# Reshaping a nanobody against PemK

The target is the bacterial growth inhibitor PemK: MGRLSGTIHPTLYGGDRRLDGQLKRGSVVTVAALGDYGKLRPAVVVQSDFFREHPSITLCLITSDLRDTPRFRLTVHPSPENGLQRPSQIMVDKIMTVSRDKMRDVIGRLDDKTMVEVNRTLALWVVLVNLLLPHC

The starting binder is a nanobody (VHH): QVQLQESGGGLVQPGGSLRLSCAASGDVSSIITAGWYRQSPGKQRELVATILRSGDTYHVYSVKGRFTISRENAKNAWYLQMNSLKPEDTGVYYCHAILRTWTESWGQGTQVTVSS

Computed backbone of the complex, before any changes:
């Protein structure tokens, strides 16, 4: 049972815990982004679970409009667990923060392997780790 | 291209129960999630519960343990069992679906009133 750290009771993996409406890092949700002509967009929550009570949610958008941009897009195949319907890409360059009121439904969640890749790509995108630049 | 119709609303005393039903018609195979929203007086419409294609369910914290969403695929219908109703549950309840095209379909709403 891989879980992010936090204050969670020992019975979390019994019964209805997974069925709660709580947003978690790695949840795949839909958002009503402004200006999208009434269309929802799938997105993955990248906000730390430490901040789950915050009135805003930070996410990366997901698209099925695939492009060959390996440095800031991650390809994800559809599964019952992630709720995606077609081969898709997580767009790390389309990180955004929205009010909780813009979020619609949770539709699934990404597996831990994919979230490791998301974490690495985010670290590069926001320069949390400067592995590619020489010291001089 | 999907039509949704709610039924089962009404007036109930605190502590009582209601069961809401949503019937879907049209291009029902396009539905990827099914759910319920509500709008209380003076508030914005908010998610109450959703059921995924996988069968997993999500409920907002305020109704956890009291409301249960379920689905009957043979009838293209889903339900909201509402137990231990409180006055703050009063509002218009809408069934809701997200479609394969990433668009939404909404029902017309059914009034639920919890008062003595």
């Amino acid at each position: 049972m891989g879980r992010l750290s936090g204050t969670i009771h020992p019975t979390l993996y019994g019964g209805d815990r997974r069925l709660d409406g709580q947003l978690k890092r790695g949840s795949v949700v839909t958002v009503a982004a402004l200006g999208d002509y009434g269309k929802l967009r799938p997105a993955v929550v990248v906000q730390s679970d430490f901040f789950r009570e915050h009135p805003s949610i930070t996410l990366c958008l997901i698209t099925s409009d695939l492009r060959d941009t390996p440095r800031f897009r991650l390809t994800v195949h559809p599964s019952p667990e992630n709720g995606l319907q077609r081969p898709s890409q997580i767009m790390v360059d389309k990180i955004m923060t929205v009010s909780r009121d813009k979020m619609r439904d949770v539709i699934g969640r990404l597996d831990d392997k994919t979230m490791v890749e998301v974490n690495r790509t985010l670290a590069l995108w926001v320069v949390l780790v400067n592995l590619l630049l020489p010291h001089c | 291209q999907v039509q949704l119709q709610e039924s089962g609303g009404g007036l109930v005393q605190p502590g009582g129960s209601l069961r809401l039903s949503c019937a879907a018609s049209g291009d029902v195979s396009s539905i990827i999630t099914a759910g319920w929203y509500r709008q209380s007086p003076g508030k914005q419409r908010e998610l109450v519960a959703t059921i995924l294609r996988s069968g997993d369910t999500y409920h907002v914290y305020s109704v956890k343990g009291r409301f249960t969403i379920s689905r009957e695929n043979a009838k293209n219908a889903w339900y909201l069992q509402m137990n231990s109703l409180k006055p703050e549950d009063t509002g218009v309840y809408y069934c809701h679906a997200i479609l394969r095209t990433w668009t939404e379909s909404w029902g017309q709403g059914t009034q639920v009133t919890v008062s003595s």

The site combines PemK strand residues T30, P42 and I107 with loops carrying G21, L40, Q85 and the stretch R104, D105 and V106. The nanobody meets it with all three CDRs and with framework residue Y37. Numbering runs sequentially along each chain, not by an antibody scheme. All structures and binding effects here are computed predictions, not laboratory measurements.

## Trial 1: L52V/R100Y

Benchmarked against the starting design, L52V/R100Y ranks higher for predicted binding. In CDR2, the smaller valine still packs against target I107. In CDR3, R100 had no steady partner, whereas tyrosine rests against target Q85 and adds a backbone hydrogen bond to it. The pose shifts, and binder W102 gains packing with target L40. The added contacts plausibly help, and both mutations carry forward.

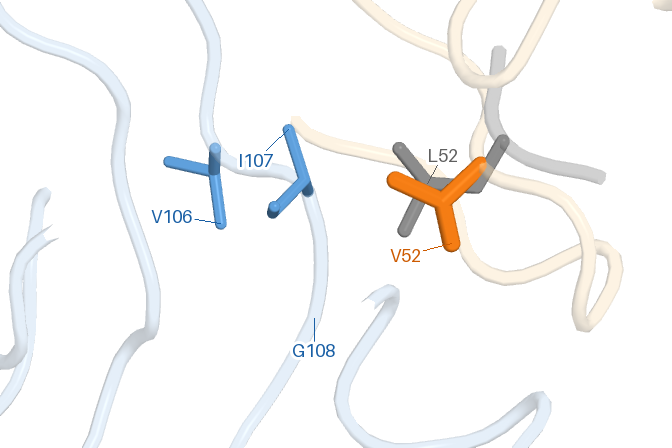
L52V near target V106, I107 and G108, with the old side chain gray, the new one orange and target residues blue. Each close-up shows one of several predicted models, with close polar atoms joined by dashes; the text counts only contacts that most of the models share.

## Trial 2: W102N/E104Y

For W102N/E104Y, predicted affinity declines sharply. In CDR3, W102 covered target T30, L40, P42, L84 and I107 and made a backbone-to-backbone hydrogen bond with L40, while binder E104 formed a salt bridge with target R104. The variant cannot be placed reliably. Asparagine is probably too small and polar for that largely hydrophobic patch, and tyrosine gives up the charge pairing.

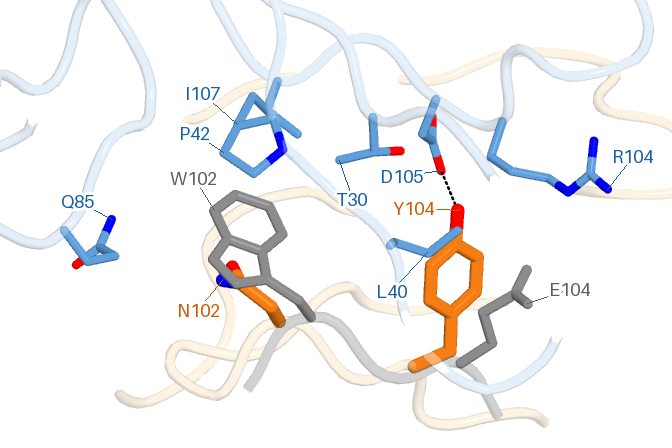
W102N/E104Y with target T30, L40, P42, R104 and I107.

## Trial 3: Y58F/Y100S

Against the best design so far, Y58F/Y100S is predicted to be about equivalent. The pose shifts, and the CDR2 ring at 58 moves from target L19 and V106 to D20 and Q22. Binder S100 loses the packing on target Q85 but keeps the backbone hydrogen bond. Neither the hydroxyl at 58 nor the ring at 100 seems essential, but the pair is not kept.

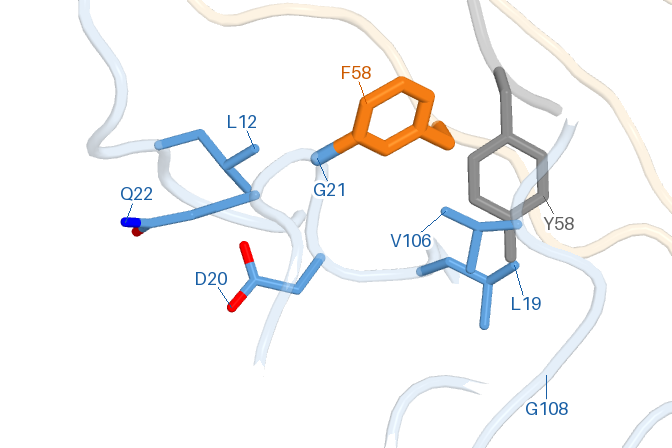
Y58F among target L19, D20, Q22 and V106.

## Trial 4: V52I/Y100L

With V52I/Y100L, the modelled binder holds the target about as tightly as the best design so far. Despite a shift in pose, isoleucine meets target I107 as valine did, and leucine packs against target Q85 without the hydrogen bond. Both positions appear to have some latitude, and V52 and Y100 stay.

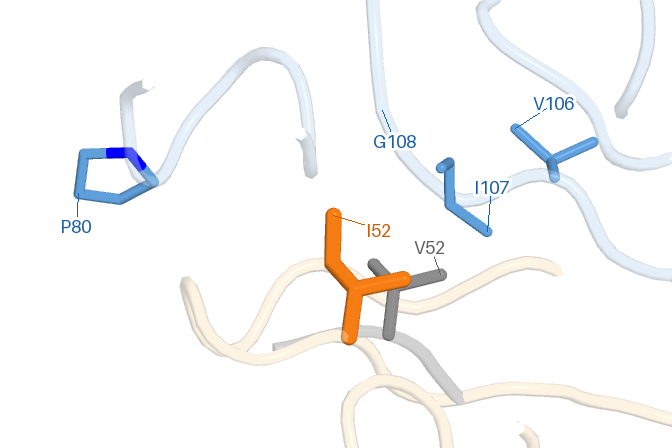
V52I beside target V106, I107 and G108.

## Trial 5: Y58R/I98W

The binder bearing Y58R/I98W is expected to stick far less well than the best design so far. No dependable pose emerges. Binder I98, in CDR3, sat against target T30, L40 and D105, where tryptophan may be too bulky. Arginine at 58 also puts a charge where a ring met hydrophobic target L19 and V106. Either could be responsible.

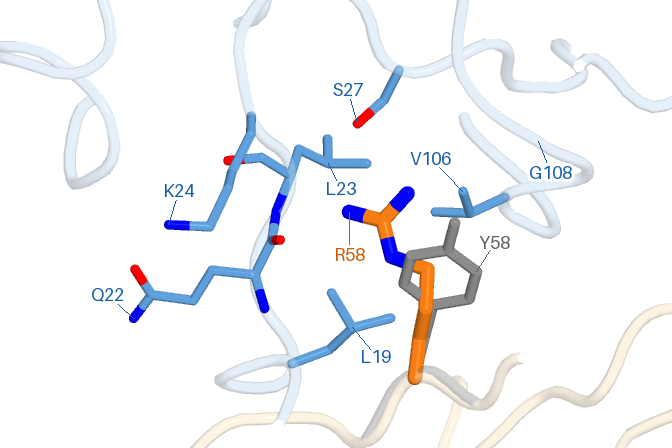
Y58R laid onto the earlier design's pose, near target L19, Q22 and V106.

## Trial 6: I32S/W102Y

The I32S/W102Y variant is computed to bind less strongly than the best design so far. In CDR1, serine exchanges isoleucine's packing on target Q85 for a hydrogen bond. Binder Y102 reaches only target P42 and Q85, giving up most of tryptophan's patch and the backbone bond to L40. Binder T33 also loses its hydrogen bond to target D105. The reduced coverage at 102 is a likely contributor.

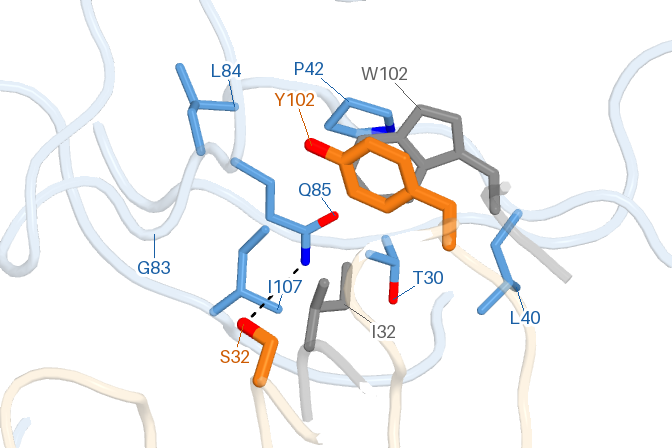
I32S/W102Y with target T30, L40, P42, Q85 and I107.

## Trial 7: S54N/H96G

Benchmarked against the best design so far, S54N/H96G ranks far lower for predicted binding. In CDR2, asparagine touches target P80 as serine did. In CDR3, glycine removes the hydrogen bond from H96 to target D105, and the pose shifts. Losing a partner for that carboxylate, and perhaps loosening the base of the loop, is the likelier cost.

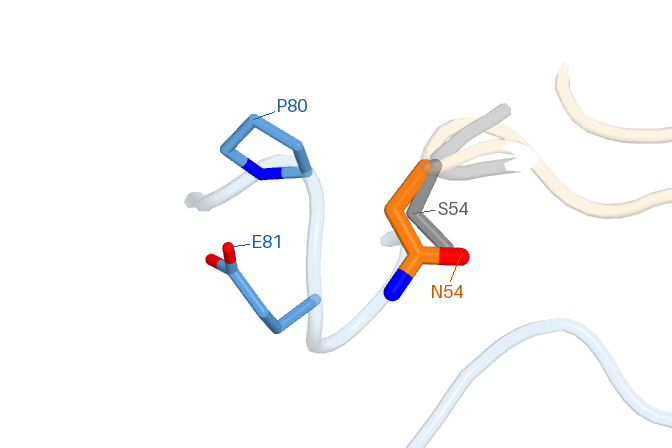
S54N next to target P80 and E81.

## Trial 8: T33G/Y58F

For T33G/Y58F, computed affinity falls steeply. The complex has no trustworthy pose. In CDR1, T33 hydrogen-bonded to target D105 and packed against I107, and glycine has no side chain for either job. Since Y58F was tolerated alongside Y100S, suspicion falls mainly on T33G.

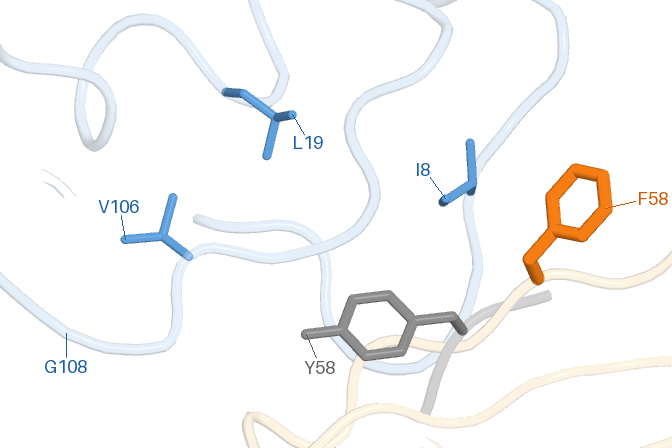
Y58F near target I8, L19, V106 and G108.

## Trial 9: I32Y/Y58M

Against the best design so far, I32Y/Y58M is predicted to be much weaker. Binder Y32 keeps the packing on target Q85 and adds a hydrogen bond to the backbone of G83. In a shifted pose, binder M58 retains target V106 and trades L19 for Q22. These contacts do not explain so large a loss.

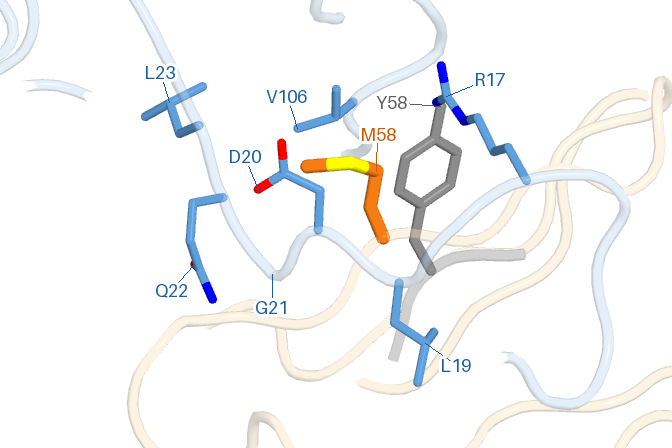
Y58M among target L19, Q22, L23 and V106.

## Trial 10: T50N/E104R

With T50N/E104R, the binder is predicted to hold the target more tightly. In CDR2, T50 packed against target D105, whereas asparagine's amide hydrogen-bonds to the backbone of target V106. The binder's new arginine keeps target L40 and forms a salt bridge with D105, though it lies close to the like-charged target R104.

Elsewhere, binder S54 and Y61 gain backbone hydrogen bonds to target P80 and R18, while binder T33 loses its bond to D105. The new polar contacts presumably outweigh the costs, and both mutations carry forward.

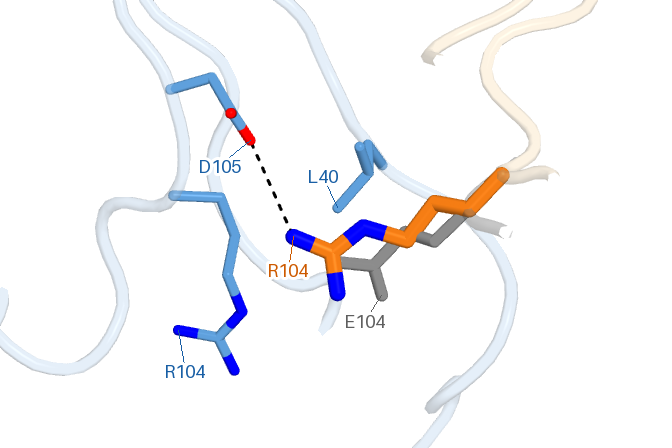
Binder E104R facing target L40, R104 and D105.

## Trial 11: T33D/N50Q

The binder bearing T33D/N50Q is expected to stick far less well than the best design so far. Its position on the target is uncertain. Aspartate replaces a threonine that packed against target I107 and probably brings negative charge near target D105. The longer glutamine may also miss the bond that N50 made to the backbone of target V106.

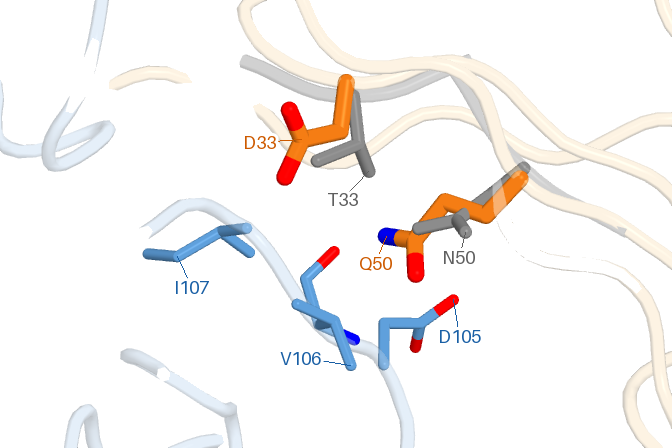
T33D/N50Q laid onto the earlier design's pose, beside target D105, V106 and I107.

## Trial 12: N50H/S54N

The N50H/S54N variant is computed to bind less strongly than the best design so far. Histidine keeps the bond to the backbone of target V106 and adds packing and a hydrogen bond with D105. Binder N54 touches target P80 and E81 but loses serine's backbone bond to P80. Binder T33 and Y37 gain hydrogen bonds yet lose their packing on target I107 and D105, respectively. This mixed exchange offers no clear explanation.

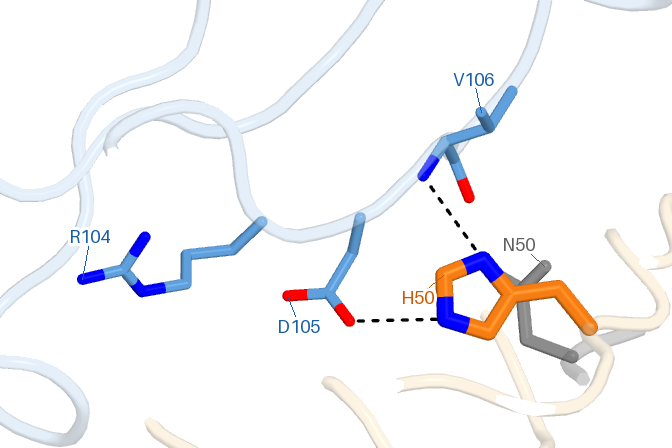
N50H beside target R104, D105 and V106.

## Trial 13: R53L/W102Y

Benchmarked against the best design so far, R53L/W102Y ranks far lower for predicted binding. In CDR2, R53 hydrogen-bonded to the backbone of target L84, while leucine only grazes P80 and Q85. Binder Y102 keeps the backbone bond to target L40 and packs against L40, P42 and I107, but misses T30 and L84. Neighbouring binder I98 loses target L40. Again, the smaller ring may cover the patch less well.

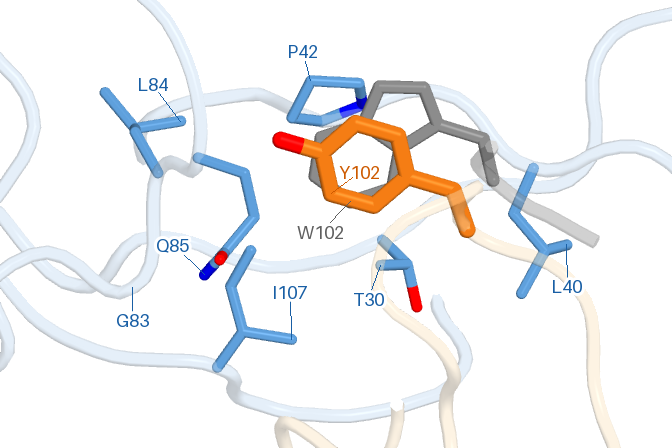
W102Y with target T30, L40, P42, L84 and I107.

## Trial 14: T57S/R104Q

For T57S/R104Q, predicted affinity holds roughly steady. CDR2 position 57 makes only glancing contact either way. Binder Q104 keeps target L40 and hydrogen-bonds to the backbone of G38, dropping both the salt bridge with D105 and the like-charge encounter with target R104. Those effects may cancel, suggesting that arginine is not essential here. The pair is not kept.

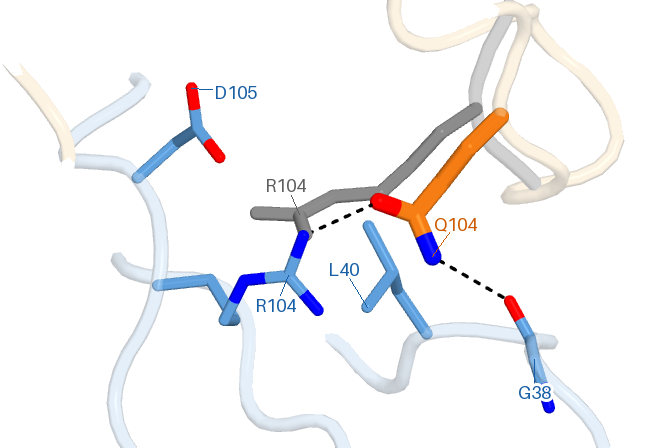
Binder R104Q with target G38, L40, R104 and D105.

## Trial 15: Y58Q/W102K

Against the best design so far, Y58Q/W102K is predicted to be much weaker. No convincing pose is found. Two rings disappear together, Y58 from target Q22 and V106, and W102 from its broad patch around target P42. Flexible polar or charged side chains are probably poor substitutes for those flat surfaces.

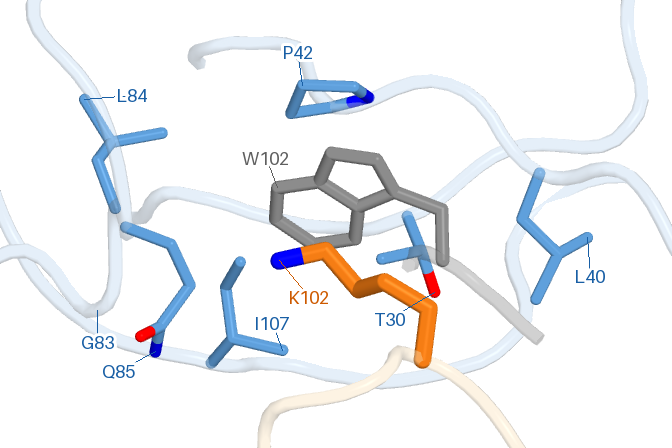
W102K with target T30, L40, P42, L84 and I107.

## Trial 16: R53N/R104E

With R53N/R104E, the modelled binder holds the target more tightly than the best design so far. Binder N53 loses the bond to the backbone of target L84 and finds no lasting partner. Restoring glutamate at binder 104 replaces the like-charge encounter with a salt bridge to target R104. As the pose shifts, binder T33 regains its hydrogen bond to target D105 and binder Y37 packs against target R104, though binder S54 loses its bond to target P80. Better charge matching is a plausible reason for the gain, but neither mutation is tested alone. Both are kept.

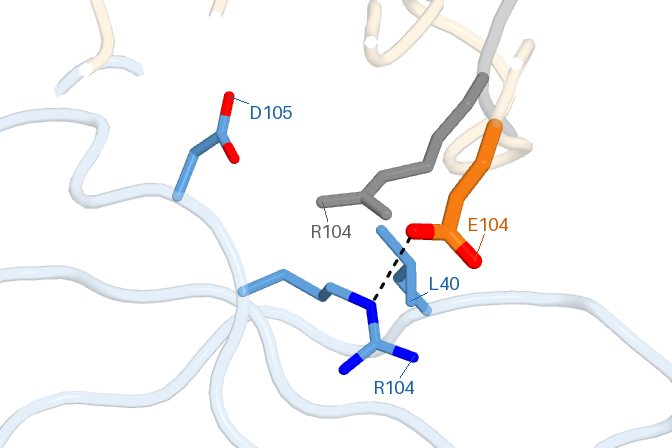
Binder R104E facing target L40, R104 and D105.

## The best design

The overall best comes from trial 16. It carries T50N/L52V/R53N/R100Y, has a confidently modelled interface, and is predicted to bind far better than the start.

Its sequence is: QVQLQESGGGLVQPGGSLRLSCAASGDVSSIITAGWYRQSPGKQRELVANIVNSGDTYHVYSVKGRFTISRENAKNAWYLQMNSLKPEDTGVYYCHAILYTWTESWGQGTQVTVSS

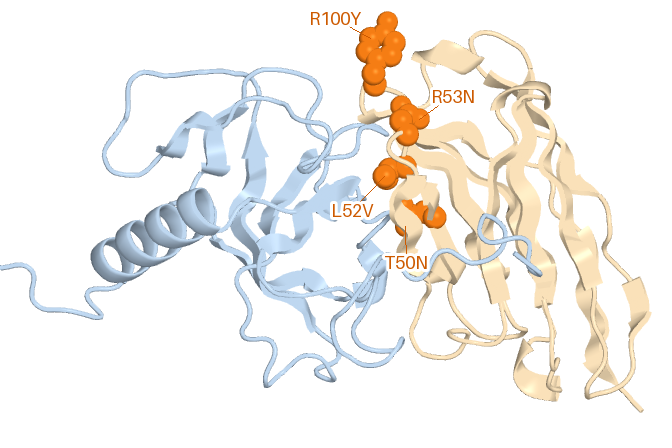
The final complex, with the target pale blue, the binder pale orange and side chains that differ from the start as orange spheres.

## What PemK wants from a binder

Because the mutations come in pairs, preferences at single positions are inferences. The predictions favor tryptophan at binder 102, covering target T30, L40, P42 and I107, with isoleucine at 98 beside it. They also favor an aromatic ring at binder 58 against target G21, Q22, L23 and V106, and a branched hydrophobic side chain at 52 against target I107.

Around target D105, the models favor hydrogen-bond donors at binder T33, Y37 and H96, with N50 reaching the backbone of target V106. Glutamate at binder 104 pairs with target R104, although arginine and glutamine are also accommodated. Binder 100 is permissive.

The changes to avoid are those that accompany predicted losses: replacing W102, removing the ring at 58, enlarging I98, putting glycine at 33 or 96, or putting aspartate at 33. Variants that alter I32, carry N54, or place a residue larger than asparagine at 50 also fare poorly, and an extra hydrogen bond alone does not guarantee better predicted binding.